Mutating a nanobody against a Nitrosopumilus HPt domain

The starting design is a 119-residue nanobody modelled against a helical face of an HPt domain-containing protein from Nitrosopumilus sp. All structures and effects described here are model-based predictions, untested by experiment.

Target sequence: MSDEFIKIATEEINEEISELDKLLSTCQNDANIFSSADKFQQHTHKIKGLSPMMGKEELDSFSAILDSLLKKMIGGMTINGIFNDMRDSVSLMKQSMSEPDCDLAEIKSRISKSLNNLK

Starting nanobody: QVKLEESGGGLVQAGRSLRLSCAASEHFGRFAIMGWFRQAPGKERESVAVISIGGGRTSYADSVKGRFTISRDNAKKTLYLQMNSLKPEDTAVYYCAALNENEDFTLSWGQGTQVTVSS

Co-folded model of the target and the binder:
């Protein structure tokens, strides 16, 4: 993928993460996450789609799992502890954009378990 | 399926200008990123100019900065490349590309338009 395309994709992903951070700042609990799940998902959808352009395999796989969980929440699913999981997710996504050694394994595992326990 | 059709290429003397157009079959709100790429004989395809649709952010290859301008007309579903101060090394087939959000972020390409710059 070309340098110019990677640069624009990177800037767009950083903007989407910033929007997630702003949205999260309006939330205080799990219920607030549920009621805004569609707005969260709009941003994770874009991050998932743009991540391959940057070659960020871990962010790609993580954002795909998080996006899937948010789709389930739009469909009516509730998840205990999702506020803390979202806060940790957004923080680690942000960190992953500037730190090549950022480890997403723990948060990815946590989100995957929540997703798999639904069926 | 998204279709992209380039036009405006041709033979032009060095120092002169051309404007390329790329007509899209879909409204631009369905794309995340669009761009112009070029391929000279015996060389790899390279990006020339890229624009984010939502944010209007642009990035240009160093070889064209200050000479080329990417722009769009959403109402006409058309992406433009204004190419000023053309040089023989700008000779290439120019391709339009678009990253479609609604097709799982697949990249679509036009058929290309030839630009030949004579000294």
């Amino acid at each position: 993928m070309s340098d110019e395309f990677i640069k624009i994709a990177t800037e767009e992903i950083n903007e989407e993460i910033s929007e997630l951070d702003k949205l999260l700042s309006t939330c205080q609990n799990d219920a607030n996450i549920f009621s805004s799940a569609d707005k969260f998902q709009q941003h994770t959808h874009k991050i998932k789609g743009l991540s391959p352009m940057m070659g960020k395999e871990e962010l790609d796989s993580f954002s795909a799992i998080l996006d899937s969980l948010l789709k389930k929440m739009i469909g009516g699913m509730t998840i205990n502890g999702i506020f803390n999981d979202m806060r940790d997710s957004v923080s680690l996504m942000k960190q992953s954009m500037s730190e090549p050694d950022c480890d997403l394994a723990e948060i990815k595992s946590r989100i995957s378990k929540s997703l798999n326990n639904l069926k | 399926q998204v279709k992209l059709e380039e036009s405006g290429g041709g033979l032009v003397q060095a120092g002169r200008s051309l404007r390329l157009s790329c007509a899209a079959s879909e409204h631009f709100g369905r794309f995340a990123i669009m761009g112009w790429f070029r391929q000279a004989p015996g060389k790899e395809r390279e990006s020339v100019a890229v624009i984010s649709i939502g944010g209007g952010r642009t990035s240009y290859a160093d070889s064209v900065k200050g000479r080329f301008t990417i722009s769009r007309d959403n109402a006409k579903k058309t992406l433009y490349l204004q190419m000023n101060s053309l040089k023989p090394e700008d000779t290439a087939v120019y391709y339009c590309a678009a990253l479609n959000e609604n097709e799982d972020f697949t990249l679509s390409w036009g058929q290309g338009t030839q630009v030949t710059v004579s000294s």

Numbering runs sequentially along each chain, without an antibody scheme. The binder's Ile33 (CDR1), Phe37 (framework), Val50 (CDR2), Leu99 and Leu107 (CDR3) gather around target Phe5, with Ile33, Val50 and Ser59 also meeting target Ile8. Binder Ser47 hydrogen-bonds to target Ser2 and Glu4, and binder Ser52 to target Glu12. Binder Phe105 lies against target His45, Gly49 and Leu50.

Each trial mutates the parent, meaning the best binder so far, and is compared with it. The parent stays the same unless a variant improves on it.

What is the binding outcome of S59V, L99Y and E101K together?

Prediction: A large reduction, with no reliable placement on the target. In the parent, Ser59 meets target Glu4 and Ile8, Leu99 meets target Phe5 and Met53, and Glu101 grazes target His45 and Lys46. Tyrosine may crowd the hydrophobic contact and lysine may repel target Lys46, but their effects cannot be separated.

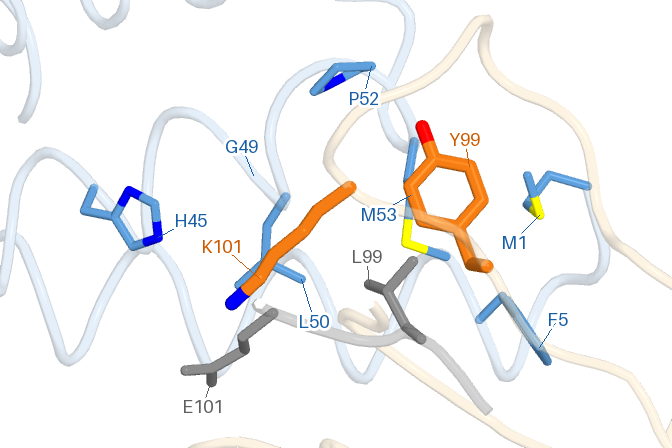
L99Y and E101K near target Phe5, His45 and Met53, with old side chains gray, new ones orange and target residues blue. Here and below, any dashes link polar atoms that lie close in one sampled model; a bond that most other predictions lack is treated as absent in the text.

In the model, does S59Q tighten or loosen the complex?

Prediction: It loosens it. Glutamine at this CDR2 position keeps serine's contacts with target Glu4 and Ile8 and also reaches target Lys7. The extra reach brings no benefit, perhaps because a longer side chain is awkward to fit so close to the helix.

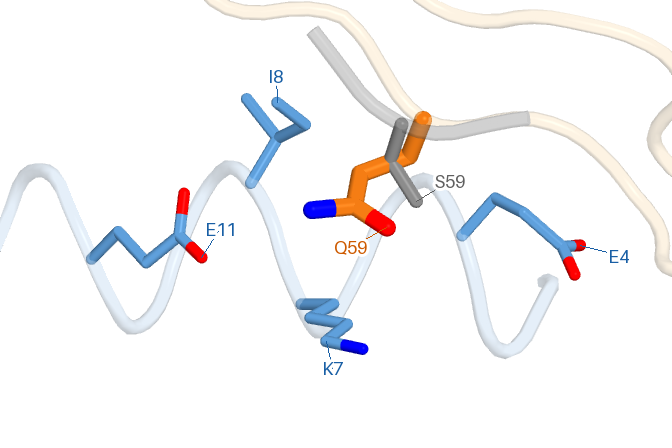
S59Q beside target Glu4, Lys7 and Ile8.

Should I expect I33F, S52Y and T58N to leave binding intact, or change it?

Prediction: Change it, much for the worse, leaving no dependable model of the complex. The parent's Ile33 rests on target Phe5, Ile8 and Ala9, its Ser52 hydrogen-bonds to target Glu12, and its Thr58 only brushes target Ile8. The new aromatic rings could crowd this helix, though no single mutation can be blamed.

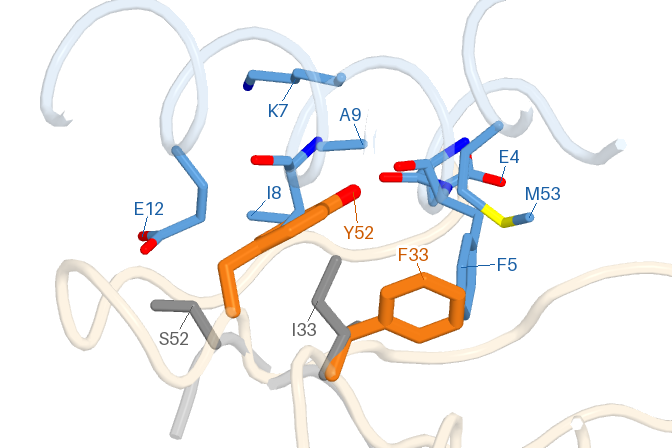
I33F and S52Y, laid onto the parent's pose, near target Phe5, Ile8, Ala9 and Glu12.

Is the I33L variant worth synthesizing for tighter binding?

Prediction: No, it probably binds worse. Leucine still meets target Phe5 and Ile8 but trades target Ala9 for Met53. The two side chains are equally large and similarly hydrophobic, so the loss suggests that isoleucine's branching near the backbone fits better.

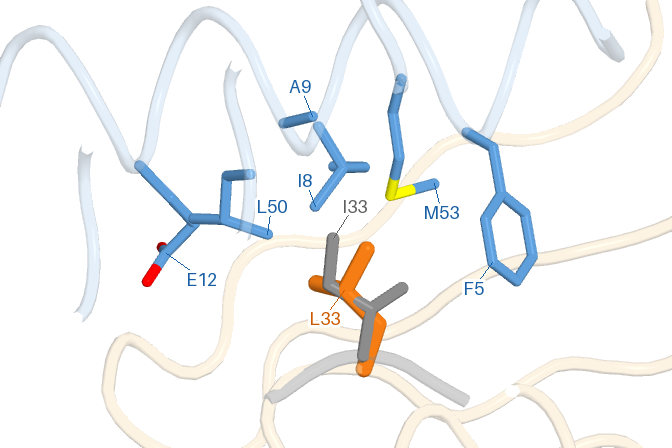
I33L among target Phe5, Ile8, Ala9 and Met53.

How does the S59Y variant bind compared with the parent?

Prediction: Far more weakly, and the model cannot settle on a binding position. A bulky ring replaces the serine lying against target Glu4 and Ile8. With glutamine also unfavorable, the likely explanation is limited room.

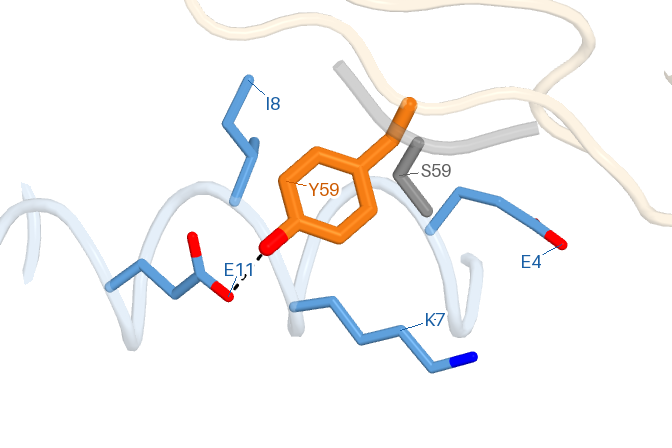
S59Y near target Glu4, Lys7, Ile8 and Glu11.

What is the net effect of V50F, F105S and L107V on binding?

Prediction: A large net loss, with the docking left uncertain. Phenylalanine adds bulk where Val50 meets target Glu4, Phe5 and Ile8. Serine removes the ring covering target His45, Gly49 and Leu50, and valine shortens Leu107, which reaches target Phe5. Crowding, lost hydrophobic contact or both could be responsible.

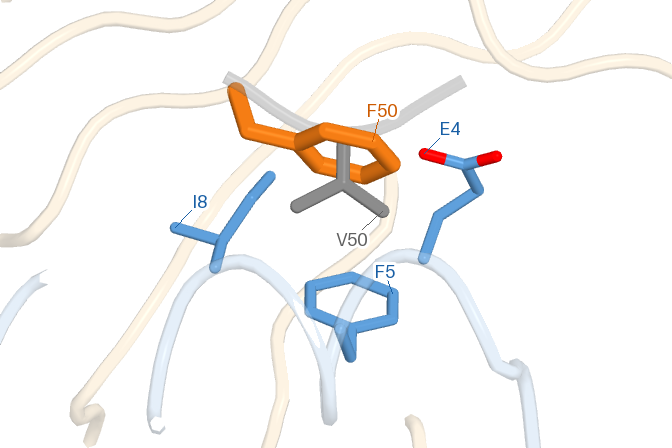
V50F beside target Glu4, Phe5 and Ile8.

What is the binding outcome of F105Y?

Prediction: A reduction. The CDR3 ring stays on target Gly49 and Leu50 but exchanges target His45 for Lys46. Glycine has no side chain, so it offers a ring a flat resting place on the helix. Tyrosine's added hydroxyl may disturb that fit or be costly to shield from water.

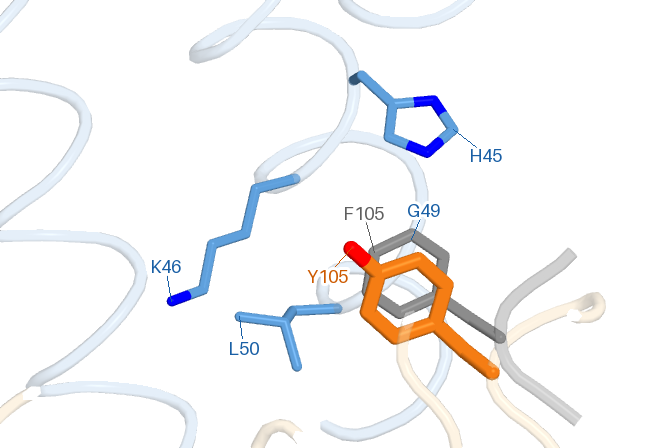
F105Y against target His45, Lys46, Gly49 and Leu50.

Does V50E tighten or loosen the modelled complex?

Prediction: It loosens it greatly, and no trustworthy arrangement emerges. Valine offers a compact nonpolar surface to target Glu4, Phe5 and Ile8. Glutamate would put a charge against hydrophobic residues and next to another acid, both plausible penalties.

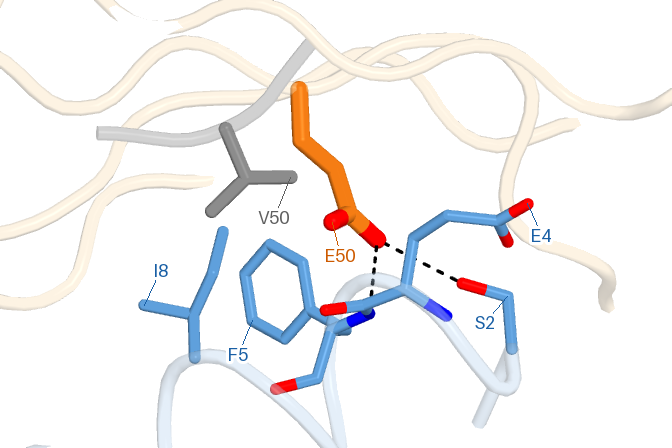
V50E near target Glu4, Phe5 and Ile8.

Should I expect I33L, R57L and L99M to preserve binding, or change it?

Prediction: Change it, for the worse. Leu33 again swaps target Ala9 for Met53. Leu57 touches target Glu11 as arginine did, but without a complementary charge. Met99 keeps target Met53 and loses Phe5, while binder Leu107 picks up target Met1. I33L is unfavorable alone, so the other mutations' contributions remain unclear.

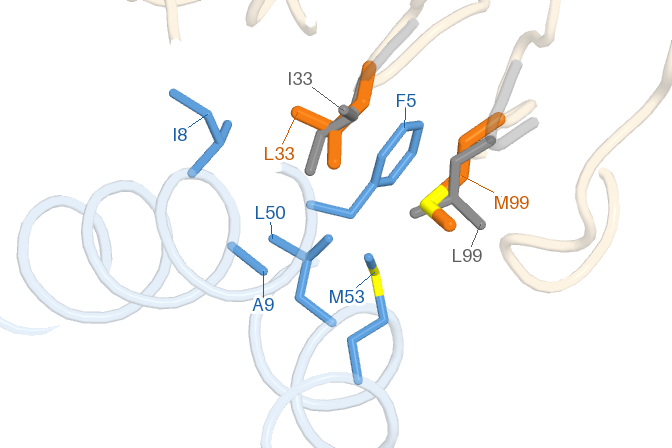
I33L and L99M near target Phe5, Ile8, Ala9 and Met53.

Is I33E worth synthesizing if my goal is tighter binding?

Prediction: No, it probably binds far worse, and its position on the target is unresolved. Isoleucine's partners, target Phe5, Ile8 and Ala9, are all nonpolar. A carboxylate there would likely give up water without finding a compensating partner.

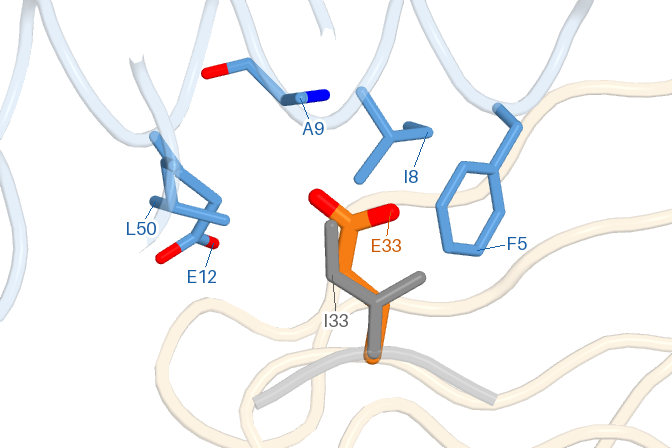
I33E near target Phe5, Ile8, Ala9 and Glu12.

How does I33M bind relative to the parent?

Prediction: More weakly. Methionine retains target Phe5, Ile8 and Ala9 and adds Met53, so lost contacts do not explain the result. As with leucine, hydrophobicity seems insufficient without isoleucine's compact, less flexible shape.

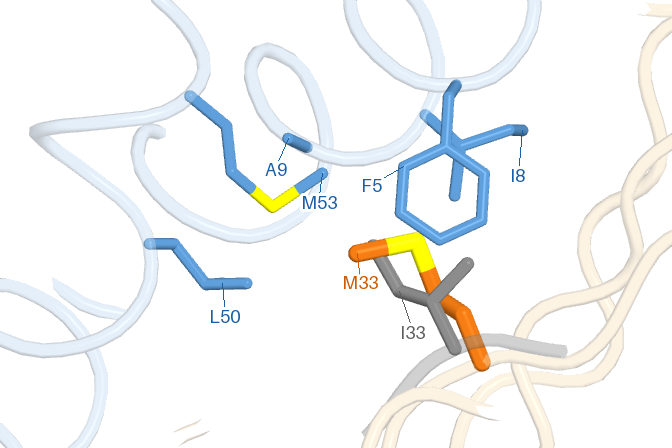
I33M among target Phe5, Ile8, Ala9 and Met53.

What net effect does N102G have on binding?

Prediction: A net gain. Asn102 in CDR3 has no persistent contact with the target, whereas the backbone of Gly102 hydrogen-bonds to target His45. Next door, binder Glu103 gains a salt bridge with target Lys71. Glycine permits backbone angles that other residues disfavor, which may let the loop settle closer. N102G is carried forward in the new parent.

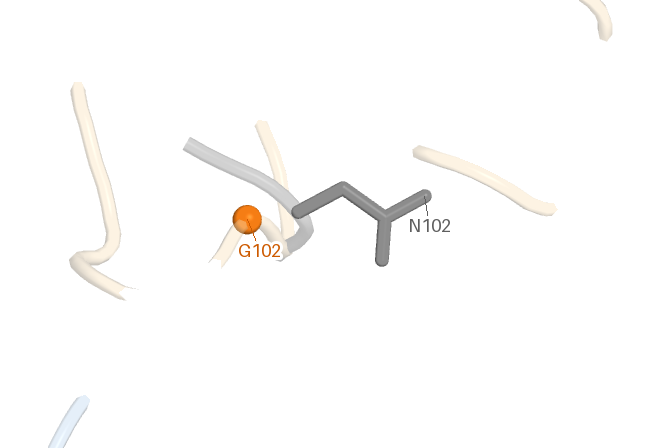
N102G, with no target residue close enough to be drawn.

What is the binding outcome of S52K, T58I and S59N?

Prediction: A large reduction, without a credible bound arrangement. All three enlarge CDR2 residues: Ser52 at target Glu12, Thr58 at the edge of target Ile8, and Ser59 at target Glu4 and Ile8. Lysine might seem suited to Glu12, but it replaces a short hydrogen-bonding side chain and may not fit. The individual effects are unknown.

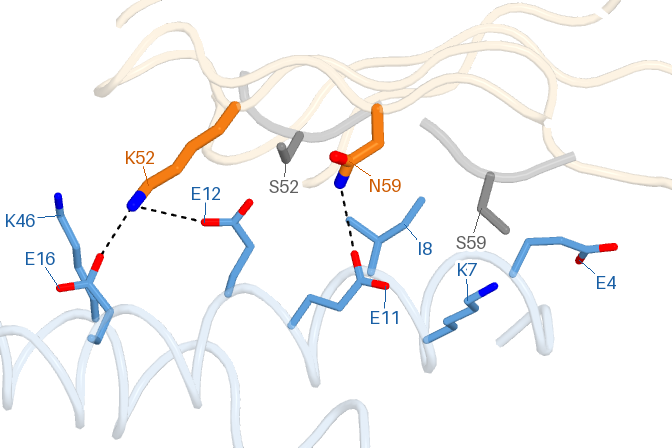
S52K and S59N near target Glu4, Ile8 and Glu12.

With Gly102 in place, does F105Y tighten or loosen the modelled complex?

Prediction: It loosens it greatly. In this parent Phe105 covers target His45, Lys46, Gly49 and Leu50, and tyrosine keeps all but Lys46. That small difference hardly explains the size of the loss, but the hydroxyl is now disfavored in both backgrounds.

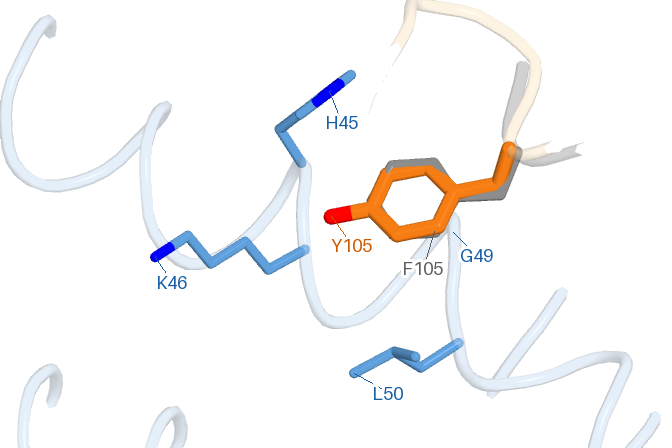
F105Y beside target His45, Lys46, Gly49 and Leu50.

Should I expect L99V to leave binding intact, or change it?

Prediction: Change it, for the worse. Valine still touches target Phe5 and Met53, but binder Gly102 loses its hydrogen bond to target His45, and binder Glu103 its salt bridge to target Lys71. Leucine's length may therefore help position the rest of CDR3.

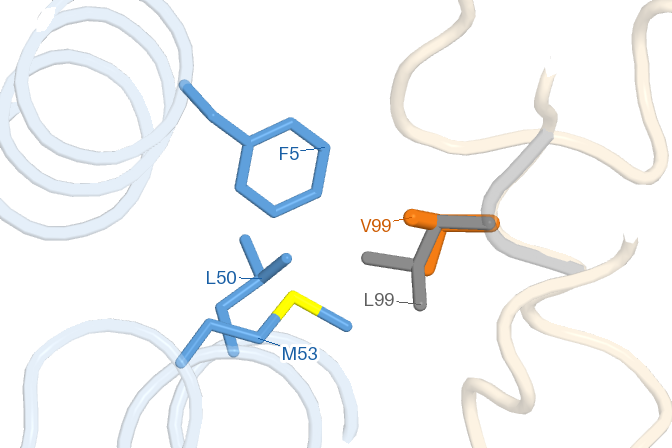
L99V near target Phe5, Leu50 and Met53.

Is the G55R variant worth synthesizing for tighter binding?

Prediction: Yes, likely worth it. Gly55 in CDR2 only skims target Glu12, while arginine forms salt bridges with target Glu12, Glu15 and Glu16 and lies against Glu15. Binder Arg57 also shifts from target Glu11 to Glu15. A long, positive side chain appears well matched to this acidic stretch of helix. G55R joins N102G in the parent.

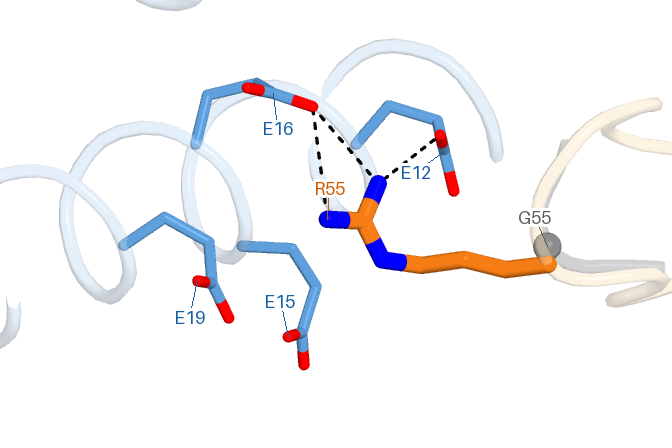
G55R facing target Glu12, Glu15, Glu16 and Glu19.

How does the variant with G29S, G54E and D104P bind compared with the parent?

Prediction: More tightly. Position 29 in CDR1 makes no lasting target contact before or after. Glu54, replacing a glycine that also made none, forms a salt bridge with target Lys46, though it sits near the like charge of target Glu16. Pro104 gives up aspartate's faint contact with target Lys48.

Meanwhile binder Glu103 comes to rest on target His45 and bridges to Lys48, while approaching the acidic target Asp67, and binder Gly102 loses its hydrogen bond. The new charge pairs, and perhaps a loop stiffened by proline, may outweigh these costs, but no mutation is tested alone. All three are carried forward.

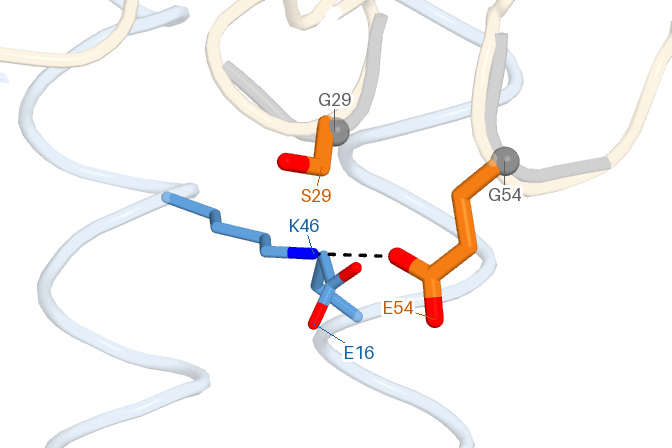
G54E and G29S, shown with target Glu16 and Lys46.

What is the net effect on binding of V50W, S52R and R57N?

Prediction: A large net loss, with no convincing placement. Tryptophan is much bigger than the valine fitted against target Glu4, Phe5 and Ile8. Arginine replaces the serine bonded to target Glu12, and asparagine removes Arg57's salt bridge with target Glu15. Any of these could contribute.

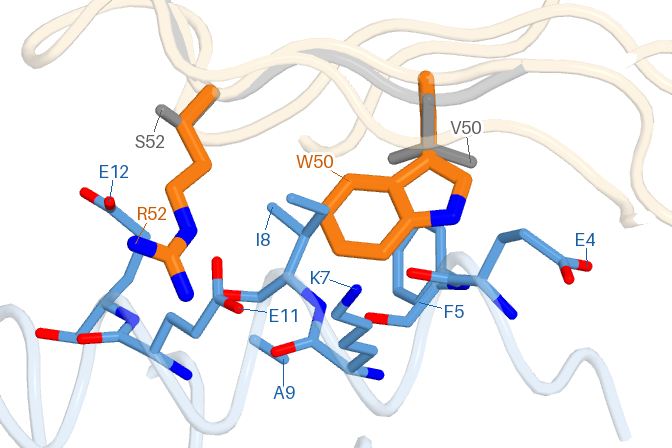
V50W and S52R, laid onto the parent's pose, near target Glu4, Phe5, Ile8 and Glu12.

What is the binding outcome of R55V?

Prediction: A reduction. The parent's Arg55 bridges to target Glu12 and Glu16 and leans on Glu15, whereas the short, neutral valine only grazes Glu12 and Glu15. Binder Arg57 moves from target Glu15 to Ile8 and a salt bridge with Glu11, evidently without making up the loss. This supports the inference that position 55 benefits from reach and positive charge.

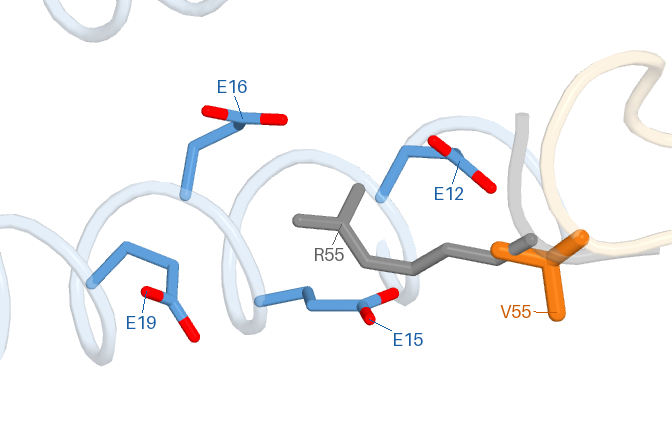
R55V facing target Glu12, Glu15, Glu16 and Glu19.

The best design overall carries G29S, G54E, G55R, N102G and D104P. It is predicted to bind far better than the starting nanobody, with a confidently modelled interface.

Final nanobody: QVKLEESGGGLVQAGRSLRLSCAASEHFSRFAIMGWFRQAPGKERESVAVISIERGRTSYADSVKGRFTISRDNAKKTLYLQMNSLKPEDTAVYYCAALNEGEPFTLSWGQGTQVTVSS

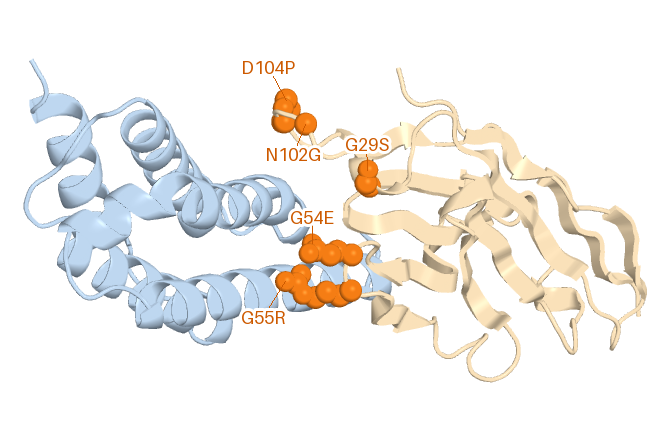
The whole final complex, with the target pale blue, the binder pale orange and side chains that differ from the start as orange spheres.

What does this target want from a binder?

The predictions favor a closely fitted hydrophobic center, with binder Ile33, Phe37, Val50, Leu99 and Leu107 around target Phe5 and its nonpolar neighbors, and binder Phe105 over target Gly49 and Leu50. Small serines remain at binder positions 47, 52 and 59, although only 59 is probed alone.

The predicted gains come from the rim. They favor arginine at binder position 55, alongside Arg57, facing target Glu12, Glu15 and Glu16. They also favor glycine at 102, which may help binder Glu103 reach target Lys71. Binder Glu54, paired with target Lys46, is supported only together with Ser29 and Pro104.

The predictions argue against acids at binder positions 33 and 50, bulk at 59, a hydroxyl on the ring at 105, and valine at 55 or 99. Even leucine or methionine at 33 is disfavored, so shape appears to matter at the center as much as charge does at the rim.